# Nanobody variants against a bacterial DUF3768 domain-containing protein

Target, a DUF3768 domain-containing protein: MDAIMNDVKVQRIALLNDAFRKSGFGVVLTCGVQSVHDLQVLLKAVREFNSFDENNDPYGERDFGRINWFGDKVFWKIDYYNRSMDAWEDPLSPNCQRVLTVMLADEY

Starting nanobody, numbered sequentially along the chain: EVQLVESGGGLVQPGRSLTLSCAASGFTSRTYEMGWYRQAPGKQRELVAAIQRDSTHYADSVKGRFTISRDNAKNSIYLQMNSLRPEDTALYYCAARDIFSDAEYWGQGTQVTVSS

Predicted starting complex, target first:
């Protein structure tokens, strides 16, 4: 029972994370990422990212990814904040504020 | 097993054109950054052109003369080289880099010689 309920919870988190990432809203770009080649095409690649497996997404939340982009190693990550943006929030809470950060590997 | 096979090199006169081809196997080219590099005798290998998704990048020395393209159905990339110059003489390599890891692969190269 607990394993089945955990799978349902993780699937819901992954669906919310996918929808958030694909929306293009709430994106934070680090200084280094703003200088990469063809930034708008890179951001489209982040929105369309679907290369998850057990090695890179072991918990199945679909909240982190890596893209090699013309000599740059780019990471994106979704973080979960409360409405005040000062503490972690449960990703299934209606009060959760998601932030997608796109950054270079050396800025992580 | 990833393999890259270049073809289309040869001897041409200055001002003429060549098309290089690189056939890829063992992966889908749309998930890799692919590109052309060249190495002239006594020089460092340099990037000529690269393609990933809808984005292309060219070395300054070839902008406006060379065009990289990809045919996903044939799992291949091409380099259209127009207005060739003697300084374009080099061994041209096809390369592929995994978008998600540090894995990279290289072909054996195809010689392009531009001479009168």

All structures and outcomes here come from comparing computed predictions, and none is measured.

## CDR3 and the contacts around target H37

The first candidate carries D102I: a worse binder than the starting design, by prediction. D102, in the binder's CDR3, forms salt bridges with target R66 and K73. The variant cannot be placed on the target with confidence, so its contacts are unknown, but isoleucine has no charge to offer these basic residues, which probably explains the loss. The starting design remains the template, meaning the best design so far, on which the next candidate is built.

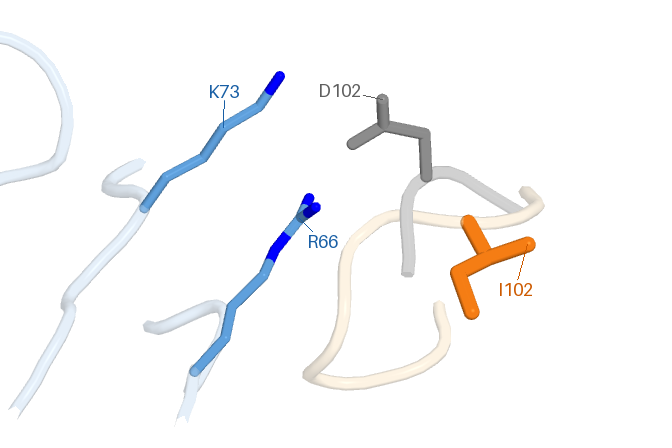
D102I overlaid on the template's pose near target R66 and K73, with the old side chain in gray, the new one in orange and target residues in blue. Each close-up shows one of several predicted models, with close polar atoms joined by dashes; the text goes by what most predictions agree on, which may be fewer bonds.

For S55N, the model expects binding to fall. Binder S55, in CDR2, hydrogen-bonds to target loop residues H37 and D38 while fitting against D38, V41, W69 and F70. No reliable arrangement emerges for the variant. Asparagine can also form hydrogen bonds, but it may be too large to make them in so enclosed a site.

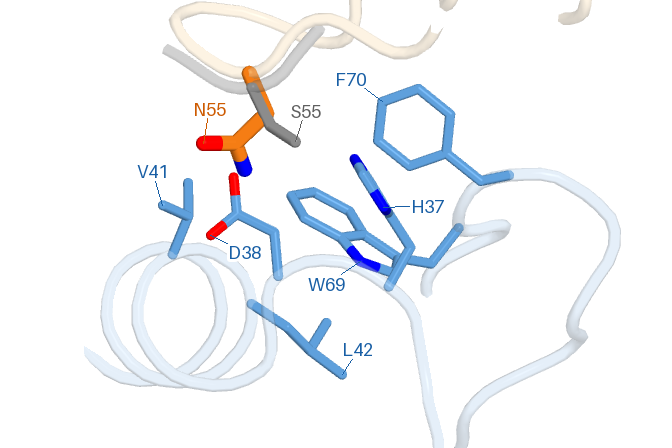
S55N overlaid on the template's pose, with target H37, D38, V41, W69 and F70.

Predicted binding after F100L+S101N is worse than that of the template. In CDR3, binder F100 rests against target F49 and S51, and the backbone of binder S101 hydrogen-bonds to target N68. Leucine would give up an aromatic pairing, and asparagine could disturb the local backbone. The variant's placement is uncertain, however, and neither substitution is tested alone, so the cost cannot be assigned to either.

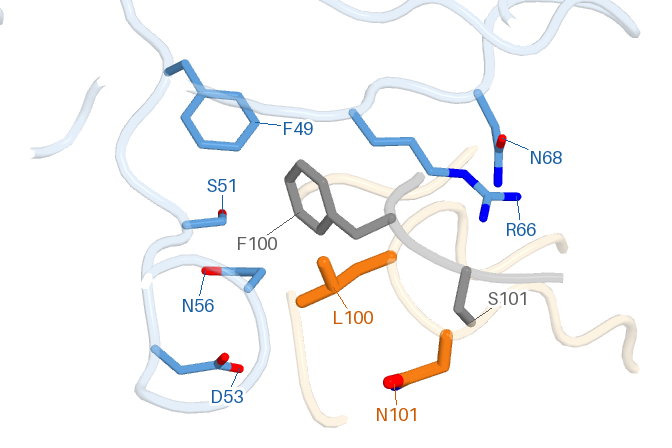
F100L+S101N overlaid on the template's pose, with target F49, S51, R66 and N68.

H57K appears beneficial to predicted binding and becomes part of the template. Binder H57, in CDR2, lies against target H37 and F70, and K57 keeps both partners. The long, flexible stem of lysine may settle against these rings more comfortably than histidine does, but the contacts themselves do not explain the gain.

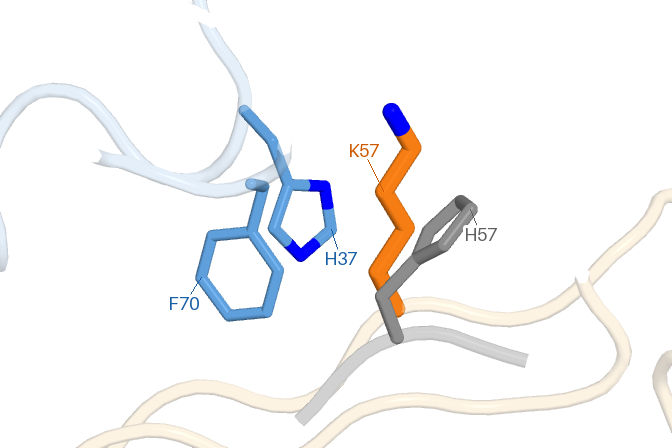
H57K beside target H37 and F70.

S55D: a far worse binder in the prediction. The model finds no dependable binding position once serine's hydrogen bonds to target H37 and D38 are at stake. Aspartate would put a negative charge beside the acidic D38 and remove a hydroxyl donor. Taken with S55N, this suggests that extra bulk is unwelcome here and that like-charge repulsion adds to the penalty.

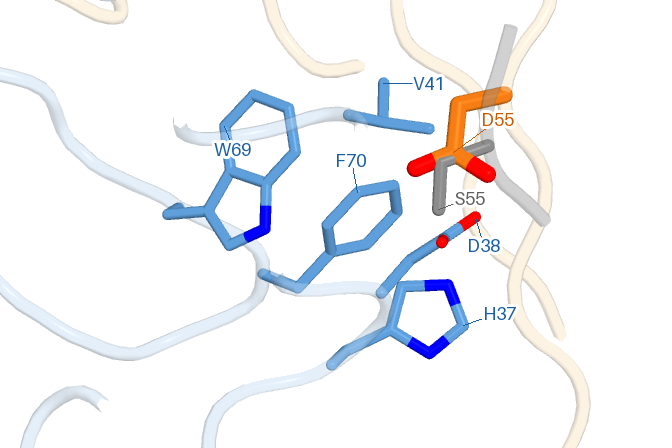
S55D among target H37, D38, V41, W69 and F70.

## The target's N68 to F70 segment and its flanks

For E33L+Q52W, the model expects binding to fall sharply. Binder E33, in CDR1, touches target F70 and hydrogen-bonds to its backbone. Binder Q52, in CDR2, hydrogen-bonds to the backbone of target N68 and lies across W69 and F70. Both original residues therefore combine packing with a polar link to the main chain. The hydrophobic replacements probably disrupt those links, although the modelled complex is unreliable and this candidate cannot separate the two effects.

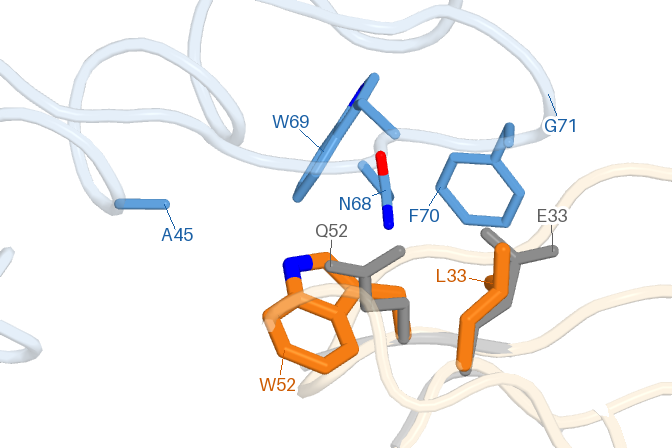
E33L+Q52W overlaid on the template's pose, with target N68, W69, F70 and G71.

Computed binding after R53K+D102K is far worse than that of the template. Binder R53, in CDR2, touches A45 on a target helix and forms a salt bridge with target E48. In the current template, binder D102 pairs with target K73. Lysine preserves the charge at position 53 but reverses it at 102, so repulsion from K73 is plausible. With no trustworthy structure and neither substitution tested separately, a contribution from R53K remains possible.

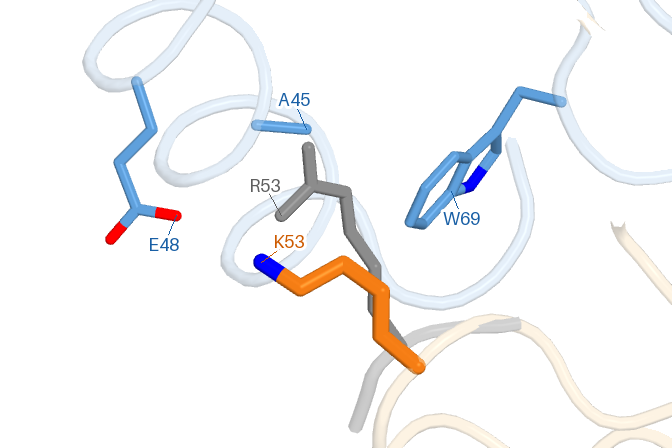
The R53K substitution of this pair overlaid on the template's pose, with target A45, E48 and W69.

Q52L appears strongly detrimental to predicted binding. The variant has no well-defined position on the target. Leucine could in principle cover target W69 and F70 as glutamine does, but its side chain cannot hydrogen-bond to the N68 backbone. Because the two residues are similar in size, the missing amide is the likely cause.

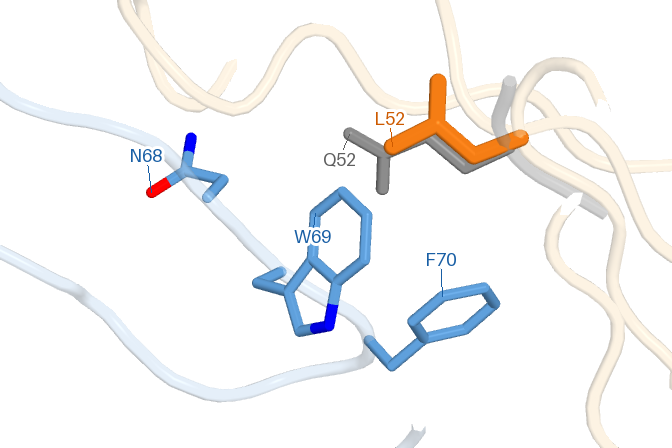
Q52L overlaid on the template's pose, with target N68, W69 and F70.

Q52V: a much poorer binder, according to the model. Valine is shorter than glutamine and branches close to the main chain, so it would lose the bond to target N68 and have less reach toward W69 and F70. Its contacts cannot be read reliably, but a smaller hydrophobic residue seems no more able to replace glutamine than leucine is.

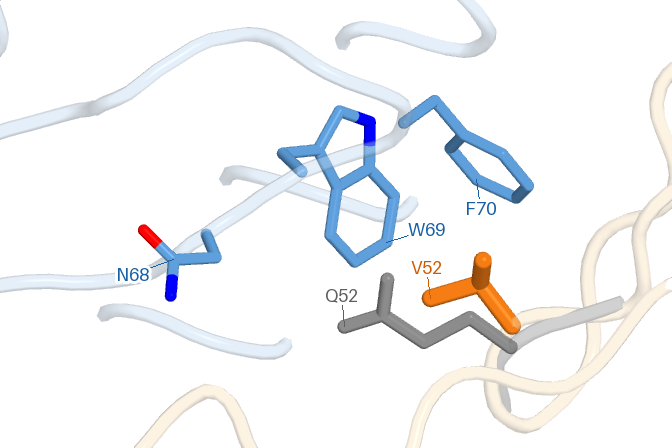
Q52V overlaid on the template's pose, with target N68, W69 and F70.

For T56Q, the model expects binding to rise, and the template now carries H57K+T56Q. This CDR2 position hydrogen-bonds to target H37 through its own backbone both before and after the substitution. A main-chain contact can leave the side chain free to vary, which may be why glutamine is tolerated. No new contact accounts for the improvement.

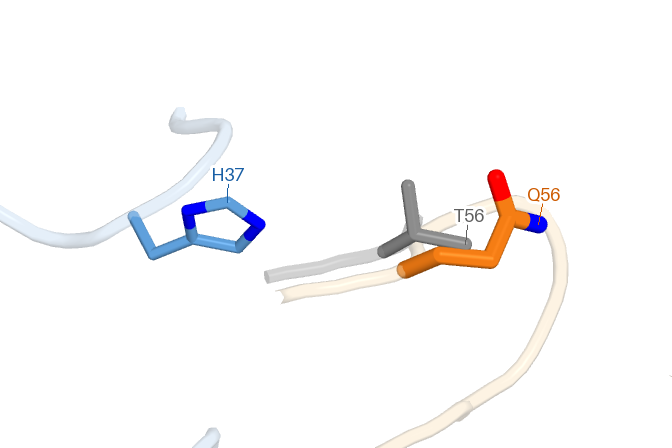
T56Q beside target H37.

Predicted binding after Q52W is far below that of the template. Tryptophan is tested here without E33L, and the complex is again too uncertain to interpret. A large ring might seem a good partner for target W69 and F70, but it cannot reproduce the geometry of glutamine's bond to the N68 backbone and may crowd the site. Leucine, valine and tryptophan differ widely in size, and their shared lack of an amide is the simplest explanation for all three results.

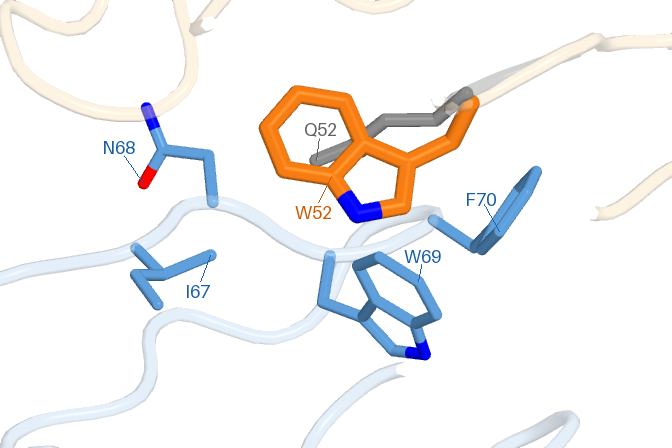
Q52W overlaid on the template's pose, with target I67, N68, W69 and F70.

I99K appears highly detrimental to modelled binding. Binder I99, in CDR3, sets its side chain against target I67 and makes a backbone-to-backbone hydrogen bond with N68 on the same strand. The lysine variant cannot be positioned confidently. A charge in this hydrophobic contact would probably be costly to bury and could unsettle the backbone pairing as well.

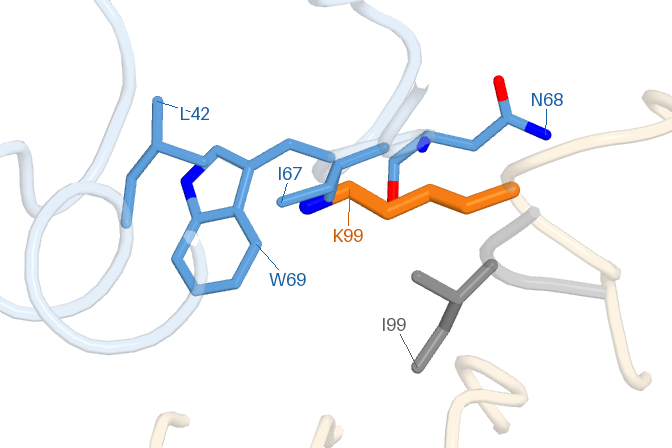
I99K overlaid on the template's pose, with target L42, I67, N68 and W69.

E33M: a far weaker binder, by prediction. Methionine has roughly the reach of glutamate and might still touch target F70, but it is a poor replacement for a carboxylate that accepts a hydrogen bond from the F70 backbone. This suggests that polar character matters at binder position 33, though there is no dependable structure of the variant to confirm it.

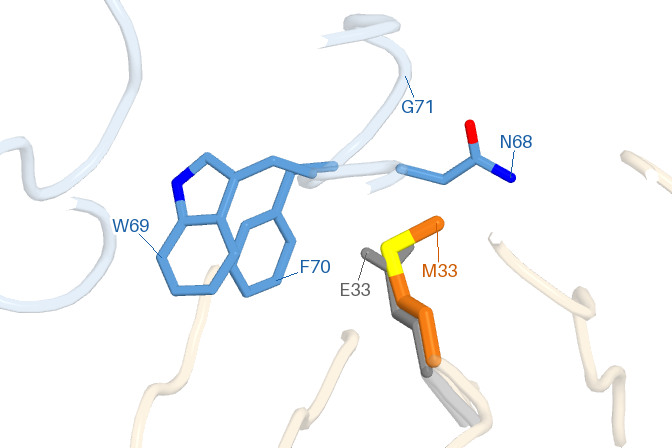
E33M overlaid on the template's pose, with target N68, W69, F70 and G71.

For A50I, the model expects binding to drop steeply. Binder A50, in CDR2, contacts target F70. Isoleucine keeps that contact, but binder E33 loses its own packing against the same residue. F70 is already surrounded by binder positions 33, 50, 52, 55 and 57, so the larger, branched side chain probably disturbs a close fit that alanine allows.

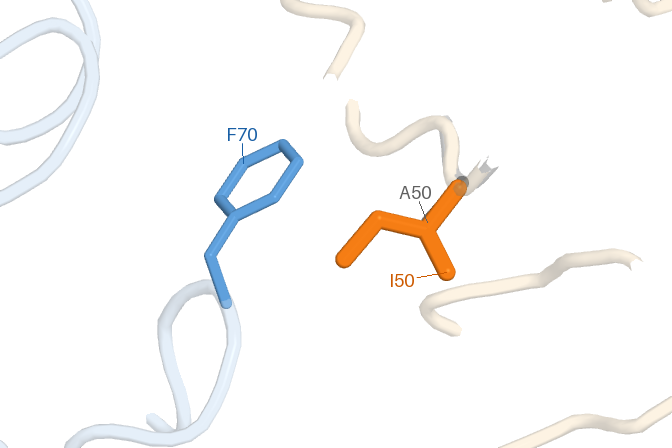
A50I beside target F70.

## The target helix at V41 and A45 and the neighbouring strand

Expected binding after R53L is on par with that of the template, so the template stays unchanged. Arginine's salt bridge with target E48 disappears, while leucine keeps the contact with A45 and adds target V41 and W69. The new hydrophobic packing seems roughly to offset the lost charge pair.

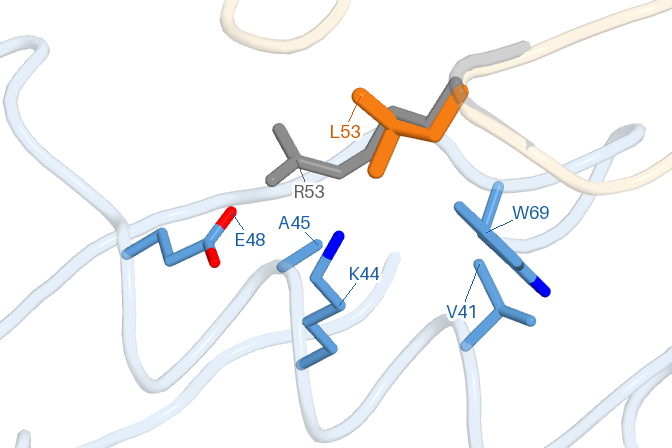
R53L with target V41, K44, A45, E48 and W69.

R53L+I99M appears strongly beneficial to predicted binding, and both substitutions enter the template. Binder L53 here touches only target W69, in place of arginine's contacts with A45 and E48. Binder M99 retains the packing against target I67 and the backbone pairing with N68. Nearby, binder Q52 gains a hydrogen bond to the target F70 backbone as binder E33 loses its own.

Since R53L alone makes little difference on the same template, the gain points to I99M, either by itself or in cooperation with L53. Methionine stays hydrophobic, unlike the lysine tried earlier, and its unbranched chain may let CDR3 settle better against the strand than isoleucine does.

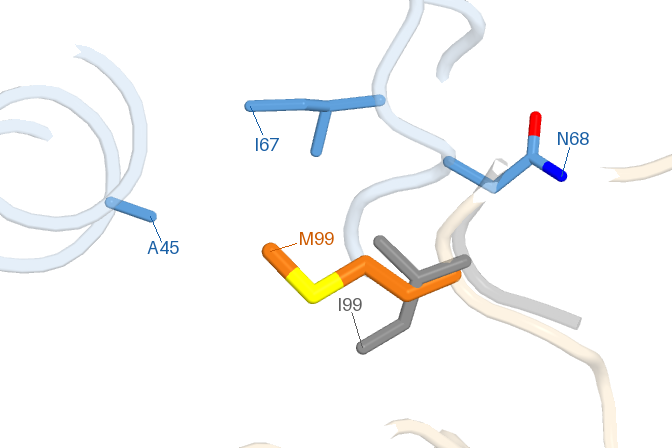
The I99M substitution of this pair, with target A45, I67 and N68.

L53F+S55Y: a far worse predicted binder, which leaves the template as it is. Both substitutions put aromatic rings into CDR2, where L53 touches target W69 and S55 hydrogen-bonds to target H37 and D38 in a closely packed site. The variant's placement is unresolved. Crowding by tyrosine would agree with the other results at position 55, but phenylalanine at 53 is not tested alone and may share the responsibility.

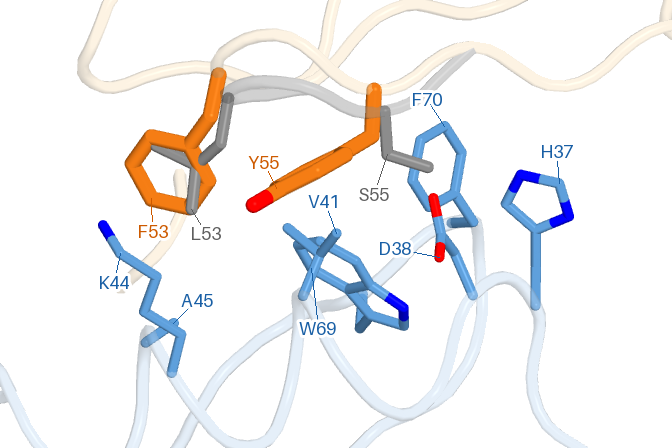
L53F+S55Y overlaid on the template's pose, with target H37, D38, V41, A45, W69 and F70.

## The whole interface

The highest-ranked design carries R53L+T56Q+H57K+I99M. It is predicted to bind far better than the starting nanobody, and its interface is modelled with confidence.

Final sequence: EVQLVESGGGLVQPGRSLTLSCAASGFTSRTYEMGWYRQAPGKQRELVAAIQLDSQKYADSVKGRFTISRDNAKNSIYLQMNSLRPEDTALYYCAARDMFSDAEYWGQGTQVTVSS

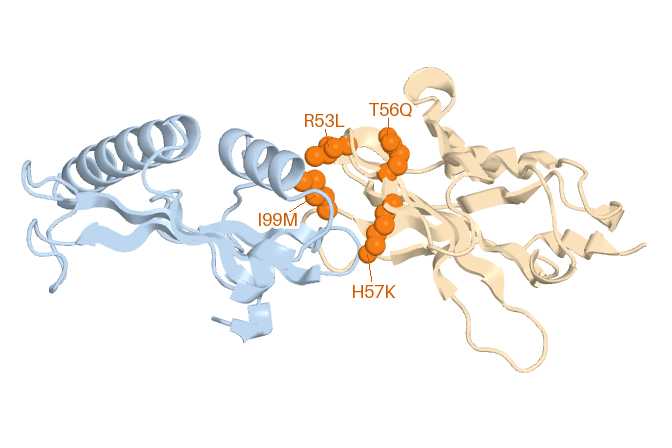
The final complex, with the target in pale blue, the binder in pale orange and the side chains that differ from the start as orange spheres.

The predictions favor a binder that surrounds target W69 and F70 while hydrogen-bonding to the nearby backbone. They favor glutamine at binder position 52 for its bonds to target N68 and F70, a small serine at 55 for target H37 and D38, and a compact alanine at 50. Glutamate is preferred at 33, although in the final complex it only packs against F70. Around this core, lysine at 57 and glutamine at 56 rank above the starting residues, and position 53 accepts leucine in place of arginine.

In CDR3, the predictions favor a flexible hydrophobic residue at 99 against target I67, with methionine ranking best alongside L53, and an acidic residue at 102 facing target R66 and K73. They also favor keeping F100 and S101 together, against target F49, S51 and N68. They argue against added bulk at 50 or 55, negative charge beside target D38, hydrophobic replacements at 33, 52 or 102, and lysine at 99.